Client: What is the target, and where does the antibody sit?

Consultant: It is a response regulatory domain-containing protein from Spirochaetota. The site spans strands, helices and adjoining loops. Every structure and binding effect here is a computed prediction, not a measurement.

Client: The target sequence is: MTKSYLYRKILIIEDDEIFLKPLVKFLTTNQFQVNIANNALTGIDLQDNIKFDIIITDLRMEGMSGAEAITKISAKYPDSKIIVVSGFVKEDEEFKQIKNNTQVCAVYEKPVDFNELLDKIKESL

The starting Fv is: VH: EVQLVESGGGLVQPGGSLRLSCAASGFTYGFPDMHWVRQAPGKGLEWVAYINPGDGRTYYADSVKGRFTISADTSKNTAYLQMNSLRAEDTAVYYCARLTTFIPPNPEDLHYWGQGTLVTVSS VL: DIQMTQSPSSLSASVGDRVTITCRASQSISYNLAWYQQKPGKAPKLLIYSIDFLASGVPSRFSGSRSGTDFTLTISSLQPEDFATYYCQQNLKRPYTFGQGTKVEIK

Co-folded model of the target and the binder:
Amino acid sequence: MTKSYLYRKILIIEDDEIFLKPLVKFLTTNQFQVNIANNALTGIDLQDNIKFDIIITDLRMEGMSGAEAITKISAKYPDSKIIVVSGFVKEDEEFKQIKNNTQVCAVYEKPVDFNELLDKIKESL
Amino acid sequence: EVQLVESGGGLVQPGGSLRLSCAASGFTYGFPDMHWVRQAPGKGLEWVAYINPGDGRTYYADSVKGRFTISADTSKNTAYLQMNSLRAEDTAVYYCARLTTFIPPNPEDLHYWGQGTLVTVSS
Amino acid sequence: DIQMTQSPSSLSASVGDRVTITCRASQSISYNLAWYQQKPGKAPKLLIYSIDFLASGVPSRFSGSRSGTDFTLTISSLQPEDFATYYCQQNLKRPYTFGQGTKVEIK
Repeated sequence: MTKSYLYRKILIIEDDEIFLKPLVKFLTTNQFQVNIANNALTGIDLQDNIKFDIIITDLRMEGMSGAEAITKISAKYPDSKIIVVSGFVKEDEEFKQIKNNTQVCAVYEKPVDFNELLDKIKESL
Repeated sequence: EVQLVESGGGLVQPGGSLRLSCAASGFTYGFPDMHWVRQAPGKGLEWVAYINPGDGRTYYADSVKGRFTISADTSKNTAYLQMNSLRAEDTAVYYCARLTTFIPPNPEDLHYWGQGTLVTVSS
Repeated sequence: DIQMTQSPSSLSASVGDRVTITCRASQSISYNLAWYQQKPGKAPKLLIYSIDFLASGVPSRFSGSRSGTDFTLTISSLQPEDFATYYCQQNLKRPYTFGQGTKVEIK
């Protein structure tokens, strides 16, 4: 990949450090700027001060569900692009909310191939 | 090499005004968002103001709101802090800085501080 | 505003000592915590960002950790060049507040 995405802004909302830390390293190696939050409320607080190009979020987190966070994020910044990465995906009310949100560009189950995730990020920019 | 150079400090009477400059050079990706942080003699660090030169958004600490104005001239890669209605408690070394809120691709792009410029507000 | 309460305000230590400095946030700040070192007459220098990422050129004897809203800077074996004042800072919400500082002095 020769195209530069230097300093494109990504927010990761994730409470599992085993998944989070390698993802941060992968994205920064690929020339993105990364902010991280371990819960939805602080992720939303960051968004109040910074417009992110891509938001990568889990469905399940302490404090506020990922689905509720996606709803609040999409209402505040209609042109934000959201990628969901979750340990499981099942038919429930949370999944139905996510499926209907036009700002959600992809939904992945963990484990996810980071190169596949990167391709989706570049596609969405 | 990234450099931030403050200037414009000096002695001023209470109620007076002073304008600080922060000249930035060596940035790869344009003029970055900039912060002013001050430190009163023998005291700790206090965040003062912020500007995003790209969209012009500004934020101020309550202690200076209404009295200080931050601005930027992107053609000169320079940020300014206009300080009006100065008070004795504004006496401090004023630093301009890039303060990271991100984990950047290159650790060398994290943050930079200038050398500081002293402002003394005294009768 | 998010308050950052730093302790102790000063400490005396010998070369080789393990030093621990604590900073408590008045609310959750997630990963938005940095540590700075400042020597007299100099600008602050970033040591650690996002709780536990070492800035470029910072020795591995420095480390950071979190327990809830309590954050810790640890120097595993104090060196002569580590005598300085240390500040924590939150950068989640403006104003980006600093702790009041911890002065580390030679015993």

Consultant: Numbering is sequential along each chain. Antibody residues carry HC (heavy chain) or LC (light chain); all others are the target's.

Client: The first trial puts valine in place of LC Ser30 and glutamate in place of LC Lys93. What happens?

Consultant: It underperforms the starting design badly in silico, with no reliable pose. Valine lacks the hydroxyl that hydrogen-bonds to Asn38, and glutamate reverses the charge paired with Asp45. Either could be responsible.

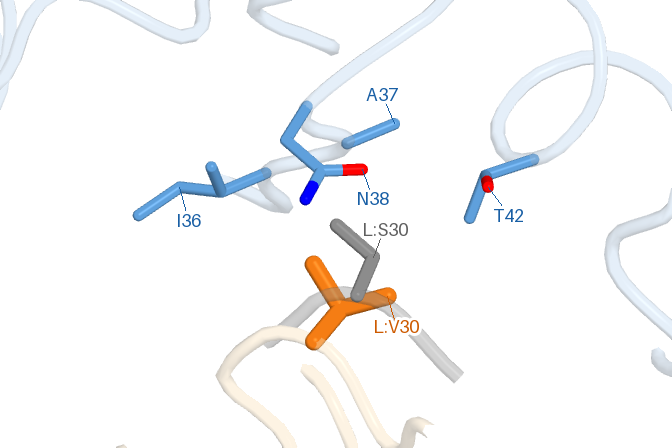
Valine in place of LC Ser30 near target Asn38 and Thr42, with the old side chain gray, the new orange and the target blue. Here and below, any dashes link polar atoms that lie close in one sampled model; the discussion ignores those that don't recur across predictions.

Client: And tyrosine in place of HC Phe102, with alanine in place of LC Ser30?

Consultant: The pair heavily underperforms in silico and cannot be placed confidently. The CDR-H3 phenylalanine lies against Lys9, Gln33, Val34, Asn35, Ile50 and Phe52. An added hydroxyl might crowd that patch, but the serine's bonding to Asn38 is also at stake.

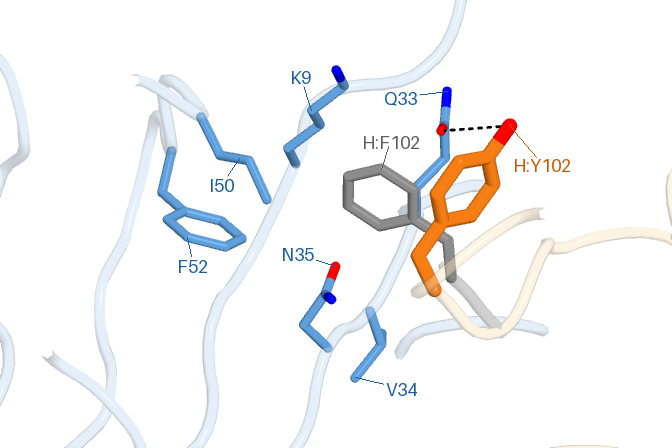
Tyrosine in place of HC Phe102, with target Lys9, Ile50 and Phe52.

Client: What about isoleucine in place of HC Thr101 and aspartate in place of HC Ile103?

Consultant: In silico, this underperforms by far, and its pose is uncertain. HC Thr101 bonds to Asn35 through its backbone, while HC Ile103 touches Val24, Thr28 and Ile36. Charge on that largely nonpolar surface is a plausible cost.

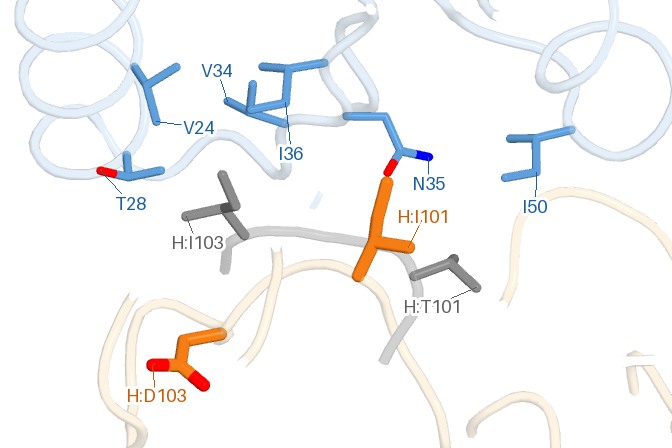
Aspartate in place of HC Ile103 and isoleucine in place of HC Thr101, overlaid on the earlier pose by target Val24, Asn35 and Ile36.

Client: Lysine in place of HC Arg57?

Consultant: That outperforms in silico and becomes the baseline. The CDR-H2 arginine's hydrogen bond to the Asn49 backbone disappears, and lysine makes no lasting contact. HC Thr101 gains a bond to Asn35, though the contacts don't clearly explain the improvement.

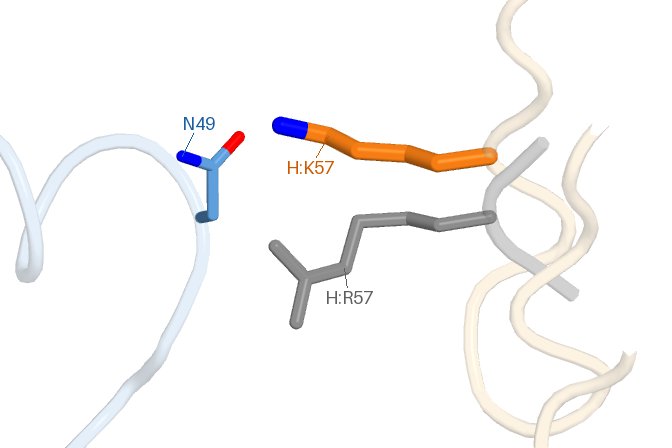
Lysine in place of HC Arg57, with target Asn49.

Client: Next come glutamine in place of HC Phe102, asparagine in place of LC Ser30, and methionine in place of both LC Tyr31 and LC Leu92.

Consultant: The set underperforms the baseline severely in silico, without a trustworthy pose. Both aromatic rings go, including the CDR-L1 tyrosine that bonds to Glu17 and rests on Leu20 and Ile36. The side chains facing Asn38 and Leu46 change too, so blame cannot be assigned.

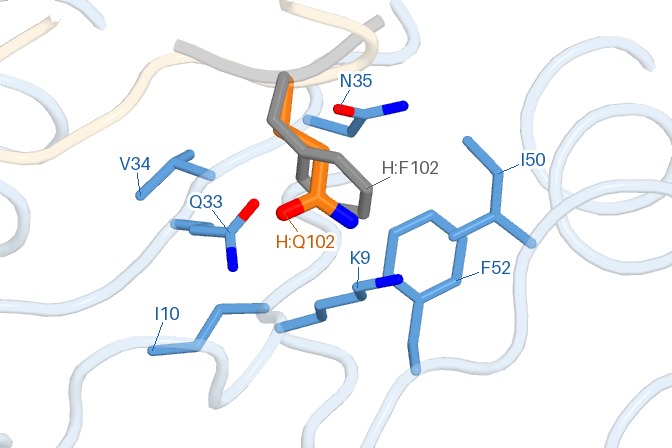
Glutamine in place of HC Phe102, with target Gln33, Ile50 and Phe52.

Client: How about phenylalanine in place of HC Tyr29, aspartate in place of HC Gly54, and serine in place of both HC Thr101 and LC Arg94?

Consultant: Together they outperform by a wide margin in silico, and all carry forward. HC Asp54 forms a salt bridge with Lys9 where glycine had no steady contact. HC Phe29 stays on Tyr7 but leaves Leu6, and HC Ser101 preserves the Asn35 bonds. LC Ser94 trades packing on Asn49 for a backbone bond, while HC Asn52 and LC Tyr96 also gain bonds to that residue. The charge pairing may help, but no mutation is isolated.

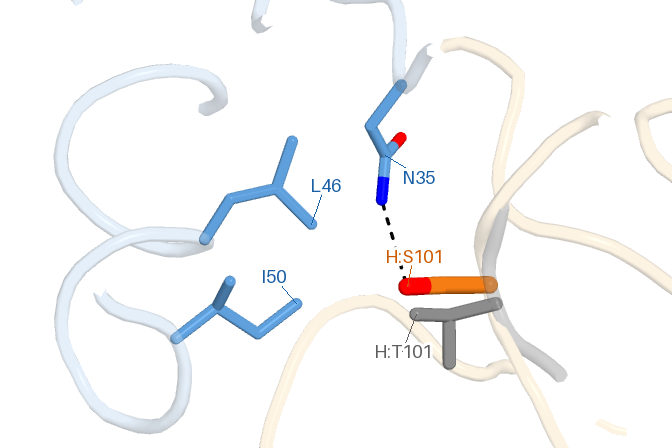
Serine in place of HC Thr101, with target Asn35, Leu46 and Ile50.

Client: Leucine in place of HC Phe102, alone?

Consultant: It roughly matches the baseline in silico and isn't kept. Leucine retains Lys9, Gln33 and Ile50 but loses Val34, Asn35 and Phe52, while HC Arg98 gains a bond to Gln33. A ring appears dispensable here.

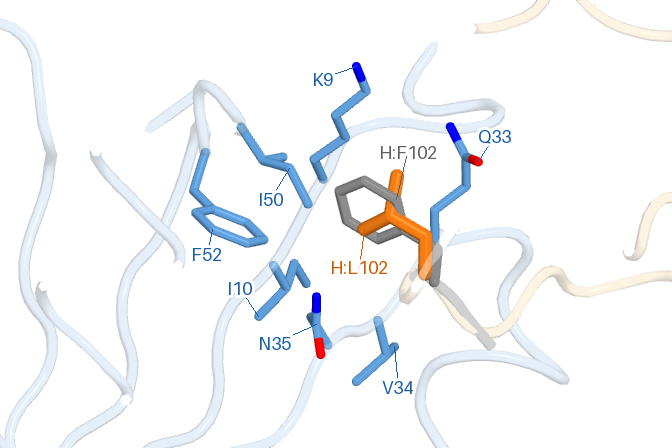
Leucine in place of HC Phe102, with target Lys9, Gln33 and Ile50.

Client: Glycine in place of HC Pro32, plus tryptophan in place of HC Tyr50?

Consultant: This combination outperforms in silico, giving a new baseline. The larger CDR-H2 ring settles against Asn49, which tyrosine only grazed, and HC Leu110 now reaches Tyr7. HC position 32 has no steady contact either way, though glycine could help by loosening CDR-H1.

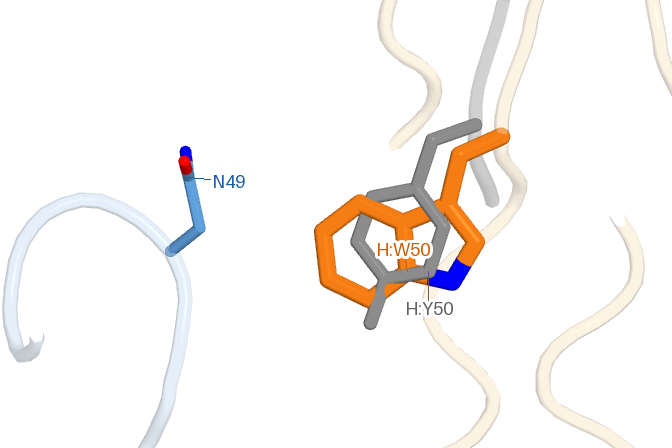
Tryptophan in place of HC Tyr50, with target Asn49.

Client: What does lysine in place of LC Asp52 do?

Consultant: It underperforms in silico. The CDR-L2 salt bridge with Lys21 vanishes, and the new lysine merely brushes Glu17. Several HC contacts with Tyr7 also go. Losing the opposite charge beside Lys21 is the likely cause.

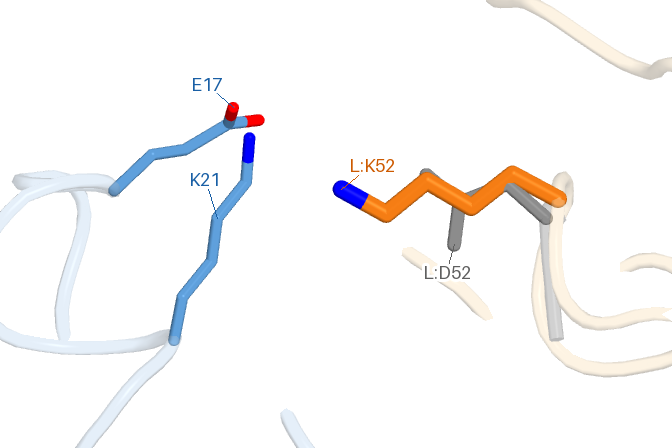
Lysine in place of LC Asp52, with target Glu17 and Lys21.

Client: Consider serine in place of HC Tyr59, isoleucine in place of HC Phe102, leucine in place of HC Asn106 and valine in place of LC Tyr31.

Consultant: In silico, the variant underperforms drastically, with no dependable pose. It gives up rings contacting Asn49, the Ile50 patch and Leu20, along with the bond to Glu17; HC Asn106 only skimmed Tyr7. The lost packing may add up.

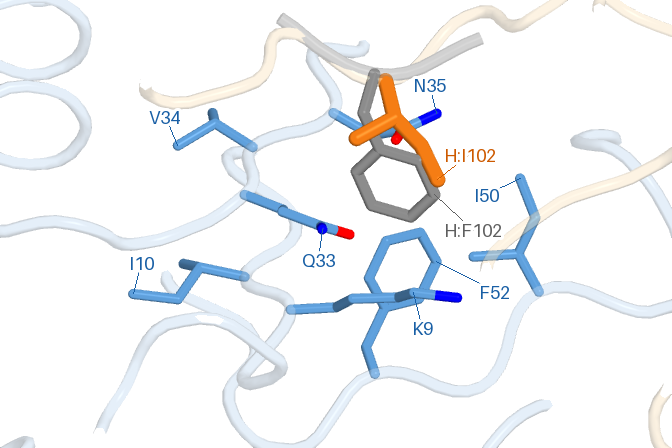
Isoleucine in place of HC Phe102, with target Lys9, Ile50 and Phe52.

Client: And phenylalanine in place of HC Tyr59, alanine in place of HC Phe102, methionine in place of LC Ser30 and threonine in place of LC Lys93?

Consultant: These greatly underperform in silico. The antibody shifts: HC Phe59 moves from Asn49 to Gln47, HC Ala102 keeps only Gln33, and LC Met30 packs on Asn38 without hydrogen bonding. The salt bridges to Asp45 and Lys9 are lost. Several anchors seem to give way together.

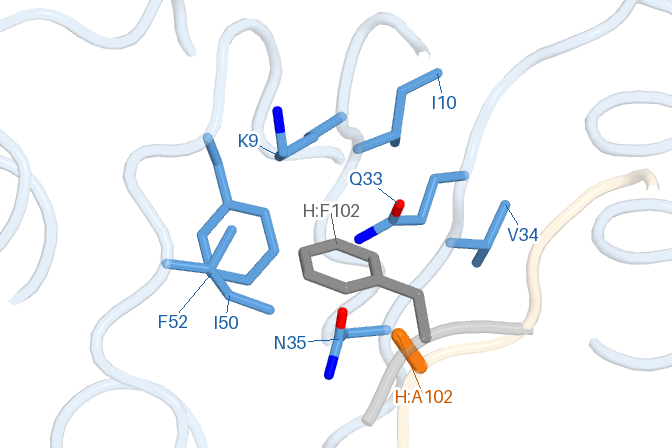
Alanine in place of HC Phe102, with target Gln33, Ile50 and Phe52.

Client: Then asparagine in place of HC Asp54, phenylalanine in place of HC Ser101, serine in place of HC Leu110 and tyrosine in place of LC Asp52?

Consultant: The design underperforms sharply in silico. In a shifted pose, HC Asn54 bonds to the Asp48 and Asn49 backbone, HC Phe101 leaves Asn35 for Asp48, and HC Ser110 loses Tyr7. LC Tyr52 touches Glu17 and Lys21. These new contacts apparently cannot make up for losses that include the salt bridges to Lys9 and Lys21.

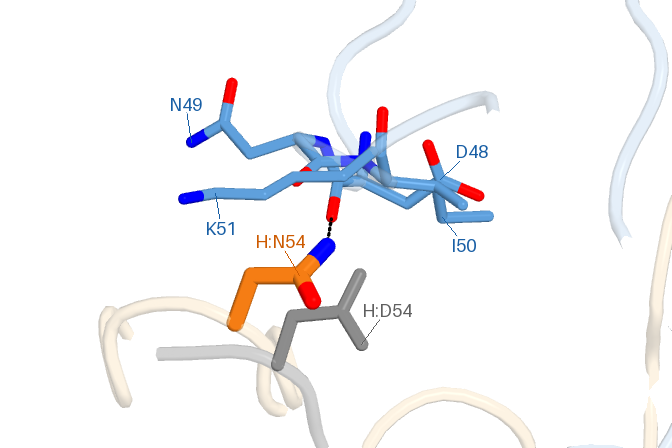
Asparagine in place of HC Asp54 near target Asp48 and Asn49, with the old binder overlaid on the new pose.

Client: Valine in place of HC Ile103?

Consultant: It runs about level in silico, so isoleucine stays. Valine keeps Val24 and the backbone pairing with Val34, exchanging Ile36 for Thr28. A smaller hydrophobic group seems sufficient.

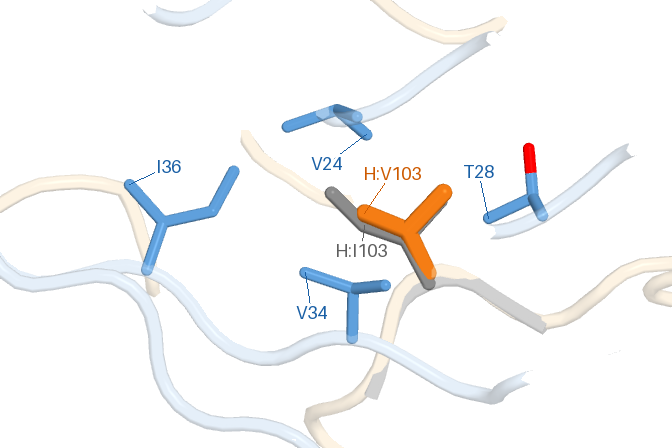
Valine in place of HC Ile103, with target Val24, Thr28 and Val34.

Client: What of aspartate in place of both HC Ile103 and LC Ser50, glycine in place of HC Asp109 and isoleucine in place of HC Leu110?

Consultant: That underperforms by a large margin in silico, leaving the pose unresolved. HC Asp109 and HC Leu110 had held Tyr7, and both new aspartates replace residues near nonpolar Ile36. Burying charge could be costly, but the causes are entangled.

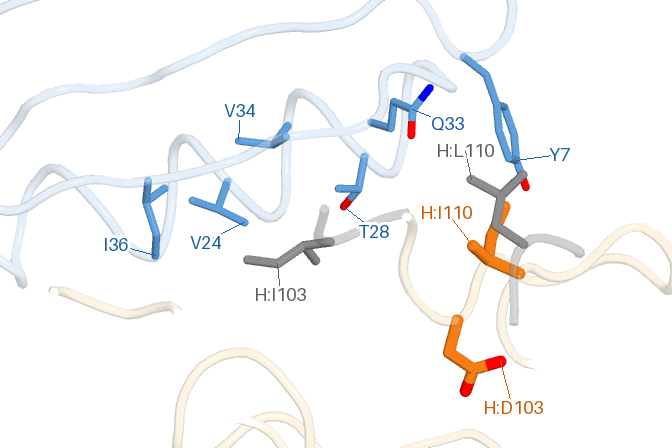
Aspartate in place of HC Ile103 and isoleucine in place of HC Leu110, overlaid on the earlier pose by target Tyr7, Val24 and Ile36.

Client: Tyrosine in place of HC Phe29, with valine in place of HC Pro104?

Consultant: The pair underperforms in silico. Tyrosine keeps Leu6 but loses Tyr7. Valine packs on Gln33, which proline scarcely reached, yet HC Pro105 leaves Tyr7 and Phe32, and HC Asp109 loses its Tyr7 bond. Either the hydroxyl or a less rigid CDR-H3 might be responsible.

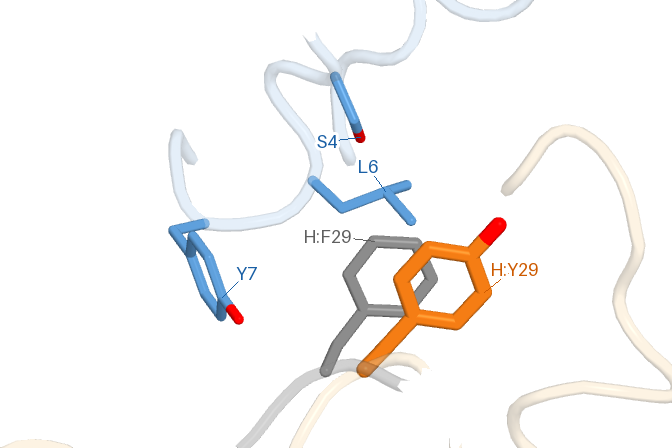
Tyrosine in place of HC Phe29, with target Leu6 and Tyr7.

Client: Which design is best overall?

Consultant: The baseline carrying HC Phe29, Gly32, Trp50, Asp54, Lys57 and Ser101, plus LC Ser94. It far outperforms the start in silico, with a confidently predicted interface.

Its sequence is: VH: EVQLVESGGGLVQPGGSLRLSCAASGFTFGFGDMHWVRQAPGKGLEWVAWINPDDGKTYYADSVKGRFTISADTSKNTAYLQMNSLRAEDTAVYYCARLTSFIPPNPEDLHYWGQGTLVTVSS VL: DIQMTQSPSSLSASVGDRVTITCRASQSISYNLAWYQQKPGKAPKLLIYSIDFLASGVPSRFSGSRSGTDFTLTISSLQPEDFATYYCQQNLKSPYTFGQGTKVEIK

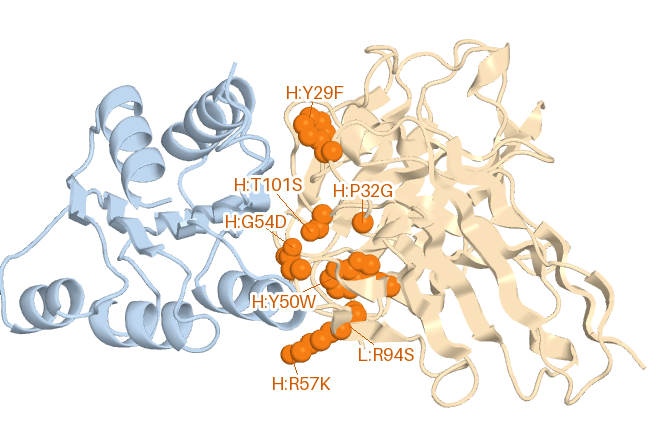
The final complex, target pale blue and antibody pale orange, with changed side chains as orange spheres.

Client: So what does this target want?

Consultant: The predictions favor hydrophobic CDR-H3 side chains: phenylalanine or leucine at HC 102 against Ile50, and isoleucine or valine at HC 103 against Val24. Around them, they favor complementary charges, with LC Asp52 facing Lys21, HC Asp54 facing Lys9 and LC Lys93 facing Asp45. Small hydroxyl groups at HC 101 and LC 30 bond to Asn35 and Asn38, while the rings of HC Phe29, HC Trp50 and LC Tyr31 cover Tyr7, Asn49 and Leu20.

The clearest thing to avoid is lysine at LC 52. Aspartate at HC 103, replacing LC Ser30 or LC Tyr31, and weakening the Tyr7 contacts also look unfavorable, though that evidence comes from changes made together.